The surface this binder covered was made of two helical stretches and the loops beside them, with exposed hydrophobic side chains bordered by several acidic ones. It belongs to a predicted DNA-binding protein from Pseudomonadota that contains an XRE-type helix-turn-helix domain, and the binder was a nanobody (VHH).

Target sequence: MIEIEQGSTNVYADIGFPDADEMFIKAQLVTKIGDIIKQRRLTQTQASVIMGIAQSRLSDLLRGRFRDISEGEILEYLAHLER

Starting nanobody: EVQLVESGGGLVQAGGSLRLSCAASGRTSGVSDMGWFRQAPGKERTFVARIHVILGGTYYADSVKGRFTISRDNAKNTVYLQMNSLKPEDTAIYYCAARKSLRDGSKTIYWGQGTQVTVSS

Predicted complex (target, then binder):
Amino acid sequence: MIEIEQGSTNVYADIGFPDADEMFIKAQLVTKIGDIIKQRRLTQTQASVIMGIAQSRLSDLLRGRFRDISEGEILEYLAHLER
Amino acid sequence: EVQLVESGGGLVQAGGSLRLSCAASGRTSGVSDMGWFRQAPGKERTFVARIHVILGGTYYADSVKGRFTISRDNAKNTVYLQMNSLKPEDTAIYYCAARKSLRDGSKTIYWGQGTQVTVSS
């Protein structure tokens, strides 16, 4: 574990990947989900079964309603679709 | 849970090139980013480069832009750091890192053991 430098606002004391805009990353991941669904010619119902979620939740996701869905969840959904 | 193994470090003359590899294994589902950090003697570990493992987007520290390139082999769960135009200031232990983004929104960082890069003038 790397510790923050005492009494400093030095960015180098903060260990971790520099933050990207998380909503931007999620939007790109959701776009990829949509692309895979189209490429595989799946209905939303078929895709939701593969992803292990309700069709209504998939519909919300594809409509841009993912503020309360973590990147980790979206990554799991992608993993299911790519397998 | 996630294991990271670096390789490719060594001694190289200034102006030379070196390629680091990092193989990820174990429970790698949920890994969102992989990247490289480095630590010179007596200094704090600092960010070098990262790649998003799904989207492919890359990001570099200013000090290495144009000289270092991060890339990923999707089939092998392996990332590479191509280091060109090396300077003595690049001398450090280079650590591979992976960030796992969990379903509950939390994030965990896994670290490799490090590989020494020494650039002589």

Residues are numbered sequentially along each chain, not by an antibody scheme. All structures and verdicts on binding here were computed, and none was tested by experiment.

At the outset, the nanobody's framework and all three CDRs gathered around the target's loop from G16 to P18. CDR2 lay against the target helix carrying I25, Q28, L29 and K32, while CDR3 reached the target's S70, E73 and E76. Every mutation was in the nanobody, and each candidate was built on and compared with the current lead, initially the starting sequence.

The first candidate was L102Y+K107R, in CDR3. The backbone of L102 hydrogen-bonded to the target's S70, while K107 had no steady partner. The pair was predicted to be tolerated, without displacing the lead. R107 formed a salt bridge with the target's D19, but Y102 lost the hydrogen bond and only grazed S70, G72 and E73. Gains and losses may have cancelled.

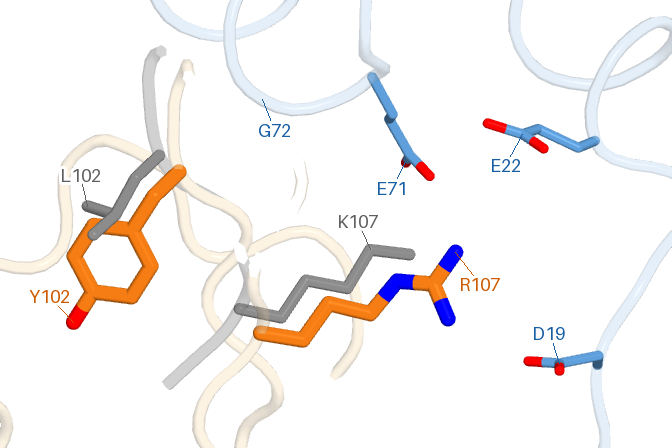
L102Y+K107R near the target's D19, E22, E71 and G72, with old side chains in gray, new ones in orange and target residues in blue. Throughout, dashed lines are the polar contacts of just the one model drawn; only those that persist from model to model count as bonds in the text.

I109L altered a CDR3 residue that just brushed the target's G16 and F17. The ranking hardly moved, and the lead stayed. The pose shifted, and both L109 and the nanobody's F47 packed against F17. That ring already had several partners, so more may have added little.

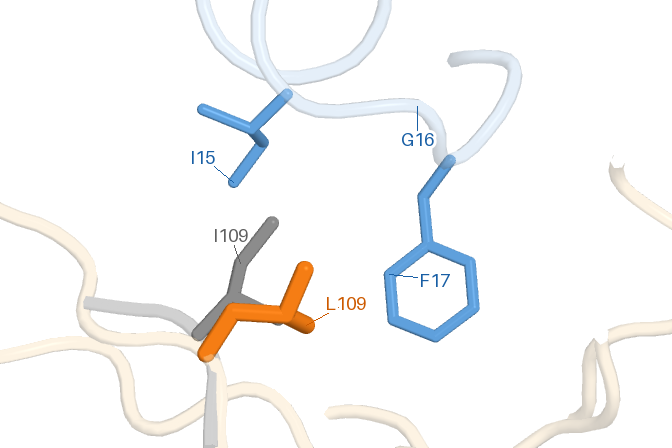
I109L beside the target's I15, G16 and F17.

G35R replaced a CDR1 glycine in faint contact with the target's F17. This candidate was a poorer predicted binder and was dropped. It gave no reliable pose to inspect, but a long, charged side chain plausibly had no room where the nanobody closed around F17.

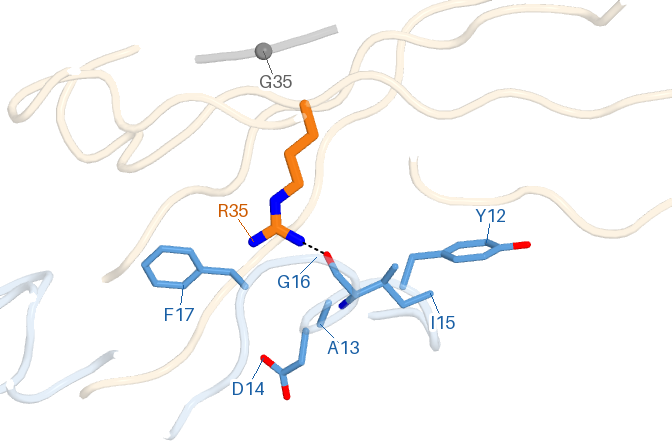
G35R with the target's residues Y12 through F17.

In L55K+I109A, the CDR2 leucine had rested on the target's I25, Q28 and L29, and the isoleucine had grazed G16 and F17. The combination was predicted to be severely damaging and was discarded. No dependable pose emerged. Putting a charge on a largely hydrophobic patch was a likely cost, though the two mutations could not be separated.

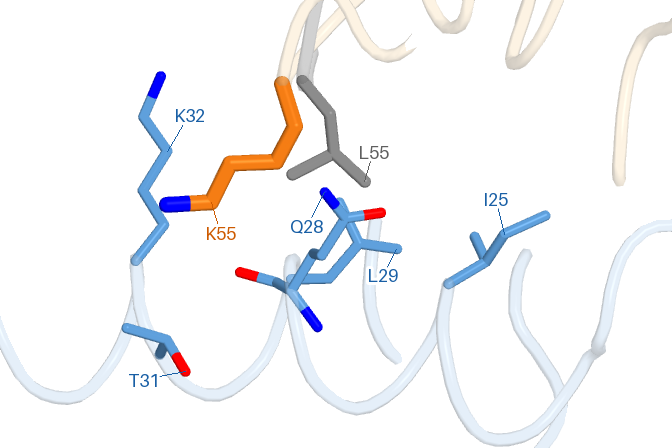
L55K near the target's I25, Q28, L29, T31 and K32.

L55S changed that same leucine alone, on the target's I25, Q28 and L29. It ranked far lower, so leucine was kept. The pose was again uncertain. Small, polar serine presumably could not cover the nonpolar surface that leucine had buried.

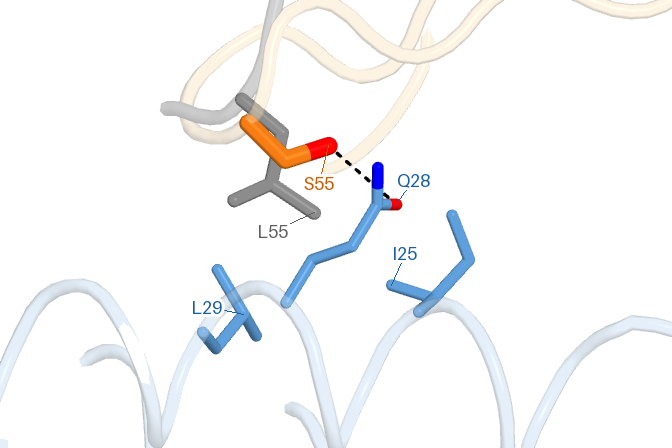
L55S facing the target's I25, Q28 and L29.

L55F put an aromatic ring in place of the leucine contacting those three target residues. It was predicted to weaken binding, though less sharply than serine, and was set aside. No trustworthy pose resulted. Hydrophobicity alone was apparently insufficient, and leucine's size and branched shape may have fitted the helix better.

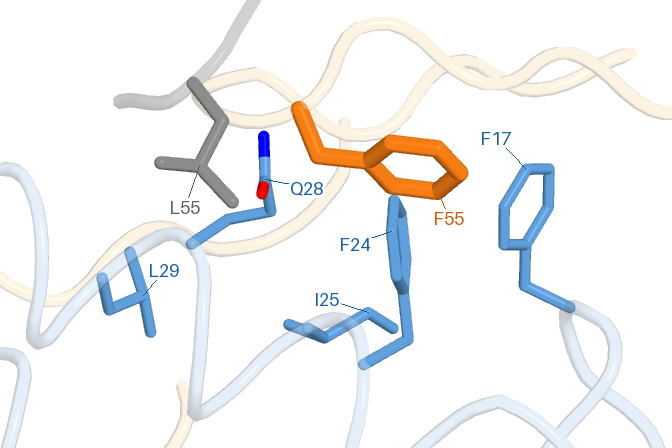
L55F among the target's F17, F24, I25, Q28 and L29.

Next came D33Y+I54V. D33, in CDR1, touched the target's F17 and sat near the similarly charged E71, while I54, in CDR2, lay on the target's L29 and K32. The candidate ranked higher and became the current lead. In a shifted pose, Y33 packed on F17, V54 added L75 to its contacts, and the nanobody's H52 reached I25. Exchanging an acid for a ring probably eased repulsion and suited F17, but neither mutation was tried alone.

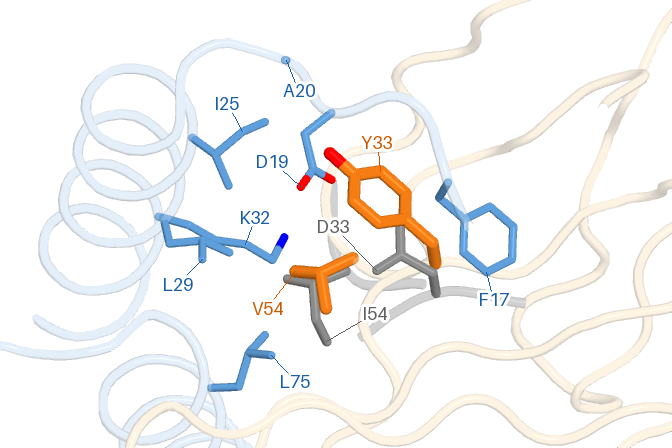
D33Y+I54V with the target's F17, D19, A20, I25, L29, K32 and L75.

L55S+A97T combined serine at the leucine that met the target's I25, Q28 and L29 with threonine at a CDR3 alanine that lay against F17. The result was a much poorer predicted binder, and the lead was unchanged. Its pose could not be established. L55S had already been costly alone, so little could be inferred about A97T.

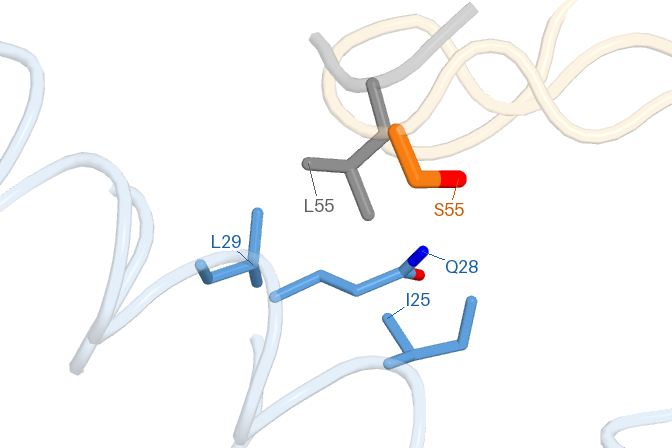
L55S beside the target's I25, Q28 and L29.

G30L added a side chain at a CDR1 glycine that scarcely reached the target's L75. The mutation was predicted to be tolerated but was not adopted. L30 packed against L75 and E76, a reminder that extra contact need not improve a prediction.

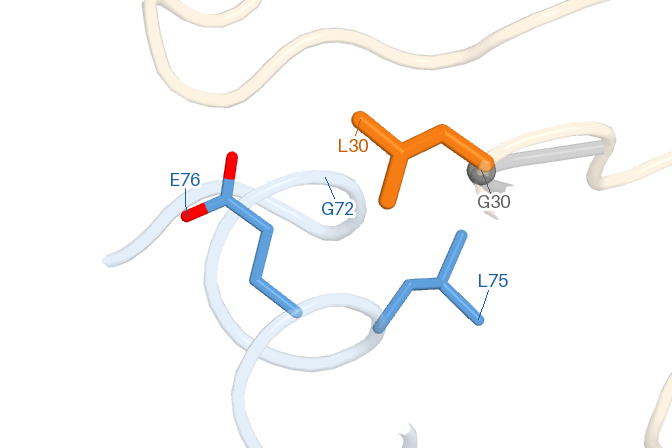
G30L near the target's G72, L75 and E76.

L55F+R103S changed the helix-facing leucine together with a CDR3 arginine. R103 formed salt bridges with the target's E73 and E76 and a backbone hydrogen bond with S70. This pair ranked far lower and was rejected. There was no convincing pose. Serine could not pair its way into those salt bridges, which probably compounded the penalty seen earlier for L55F.

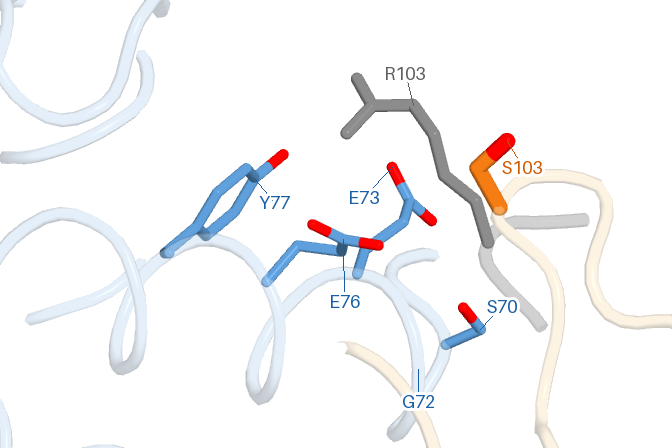
R103S with the target's S70, G72, E73, E76 and Y77.

H52Y enlarged a CDR2 histidine that packed on the target's I25 and hydrogen-bonded to E71. Predicted to strengthen binding, it was carried into a new lead. Y52 kept both interactions and also packed against L29 and E71. The nanobody's S101 gained a hydrogen bond to E71, F37 reached the target's Y12 and V54 reached L78, although L55 lost I25. Tyrosine likely suited this boundary because its ring could cover hydrophobic residues while its hydroxyl could satisfy the acid.

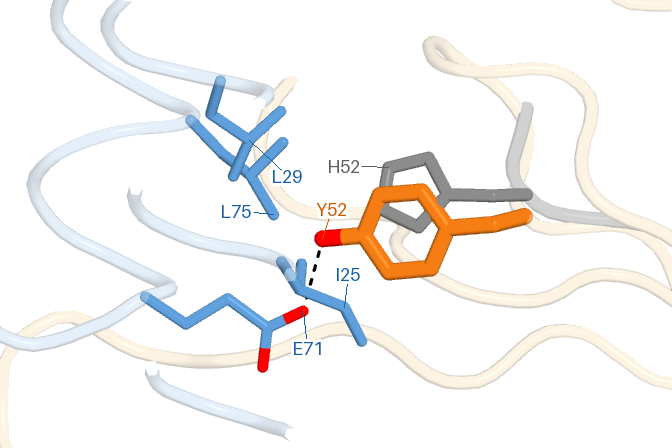
H52Y amid the target's I25, L29, E71 and L75.

Y33D+R103P restored aspartate where tyrosine now lay on the target's F17 and P18, and replaced the arginine bridging E73 and E76. The candidate was predicted to weaken binding greatly and went no further. The pose shifted, D33 only skimmed F17, and framework contacts with the target's Y12 and A13 disappeared. P103 retained the backbone bond to S70 and packed on G72 and E73, but made no salt bridges. Lost ring packing and lost charge pairing could both have contributed.

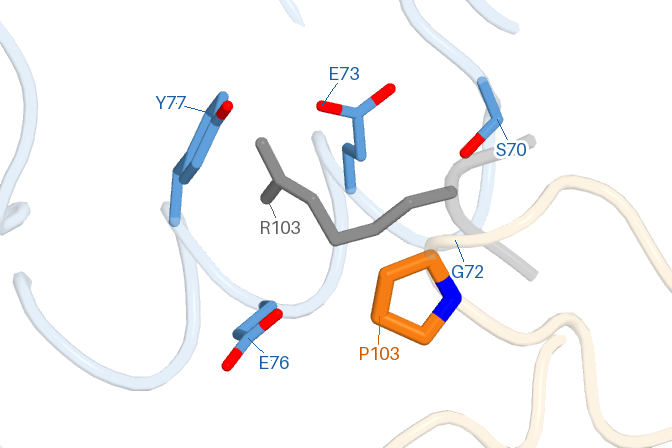
R103P near the target's S70, G72, E73, E76 and Y77.

S101V+G105L made two small CDR3 residues hydrophobic. S101 hydrogen-bonded to the target's E71, and G105 lightly touched S70. Together they were predicted to be highly damaging, and neither was kept. V101 packed on G72 and L105 on S70, but the bond to E71 was gone, as was the contact between the nanobody's V54 and the target's L78. Nonpolar bulk seemed a poor exchange for a hydrogen bond on this polar edge, although either mutation might have been responsible.

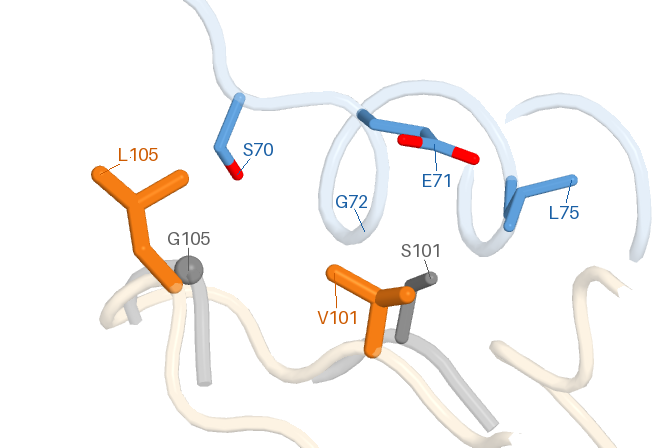
S101V+G105L with the target's S70, E71, G72 and L75.

Y33D+R99E altered two residues that packed on the target's F17. R99, in CDR3, also hydrogen-bonded to the backbone of F17 and P18 and formed salt bridges with D19 and E71. The candidate fell far below the lead, which was retained. Both new acids still touched F17 in a shifted pose, but E99 made none of arginine's polar interactions. Adding negative charge near D19 and E71 probably replaced attraction with repulsion.

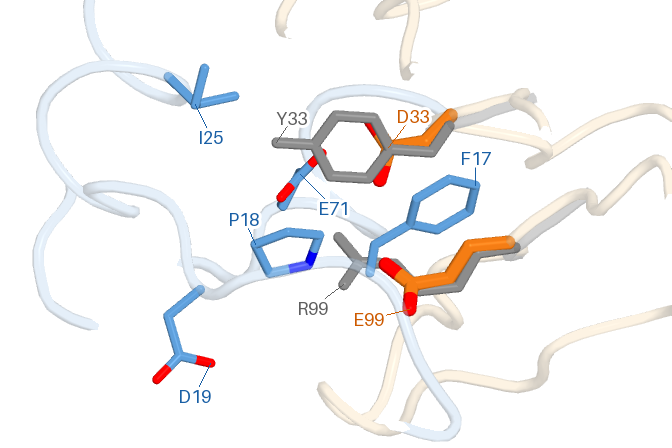
Y33D+R99E around the target's F17, P18, D19, I25 and E71.

S29P+V54E changed a CDR1 serine that grazed the target's A79 and the CDR2 valine resting on L29, L75 and L78. The pair was predicted to be advantageous and became the current lead. P29 packed on A79. E54 kept contact with L75 and L78 and gained a salt bridge and a backbone hydrogen bond with the target's K32, despite lying near the acidic E82. Glutamate's carbon chain could plausibly pack while its tip met the lysine, and proline may have steadied CDR1, but their shares were unresolved.

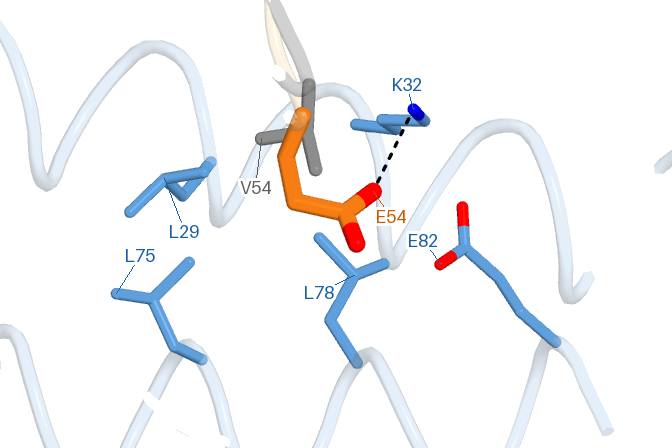
V54E beside the target's L29, K32, L75, L78 and E82.

S32I replaced a CDR1 serine in slight contact with the target's E71 and L75. It made a far poorer predicted binder, so serine stayed. I32 packed on E71. Although new hydrogen bonds appeared elsewhere, the nanobody's S101 lost its bond to E71 and R99 lost its bond to the P18 backbone. Isoleucine may have crowded an acid that was better served by polar partners.

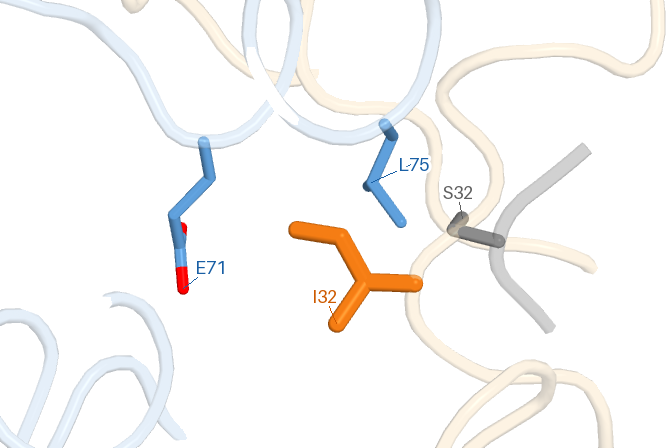
S32I next to the target's E71 and L75.

The best design overall therefore carried S29P+D33Y+H52Y+I54E, with position 54 having passed through valine. It ranked far higher than the starting nanobody, and its interface was predicted with confidence.

Final nanobody: EVQLVESGGGLVQAGGSLRLSCAASGRTPGVSYMGWFRQAPGKERTFVARIYVELGGTYYADSVKGRFTISRDNAKNTVYLQMNSLKPEDTAIYYCAARKSLRDGSKTIYWGQGTQVTVSS

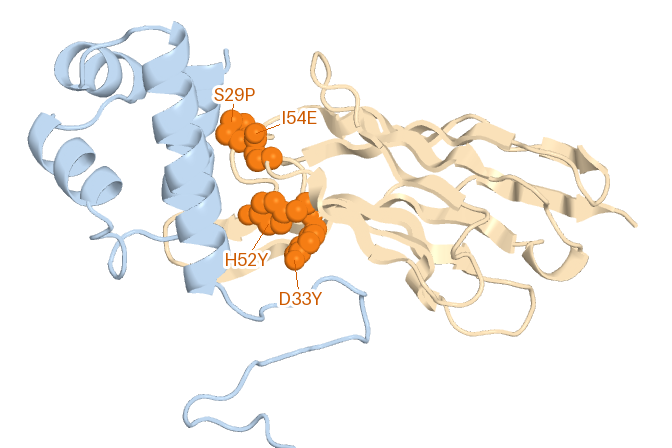
The whole final complex, with the target in pale blue, the nanobody in pale orange and side chains that differ from the start as orange spheres.

For this target, the predictions favored a binder that enclosed F17 and its neighbors G16 and P18, here using Y33, F37, F47, R50, A97 and R99. Against the target's helix from I25 to K32, they favored leucine at binder position 55 and tyrosine at 52, which also reached E71. Glutamate at 54, paired with the target's K32, and proline at 29, on A79, were supported only as a pair. The target's acids were best met by positive charges and hydrogen-bond donors, with R99 at D19, Y52 and S101 at E71, and R103 at E73 and E76, although R99, S101 and R103 were only ever changed alongside another residue.

The predictions argued against arginine at binder position 35, the tested replacements for L55, added acids near the target's D19 and E71, and hydrophobic bulk crowding E71. Extra packing from positions 30 and 109 brought no clear predicted benefit.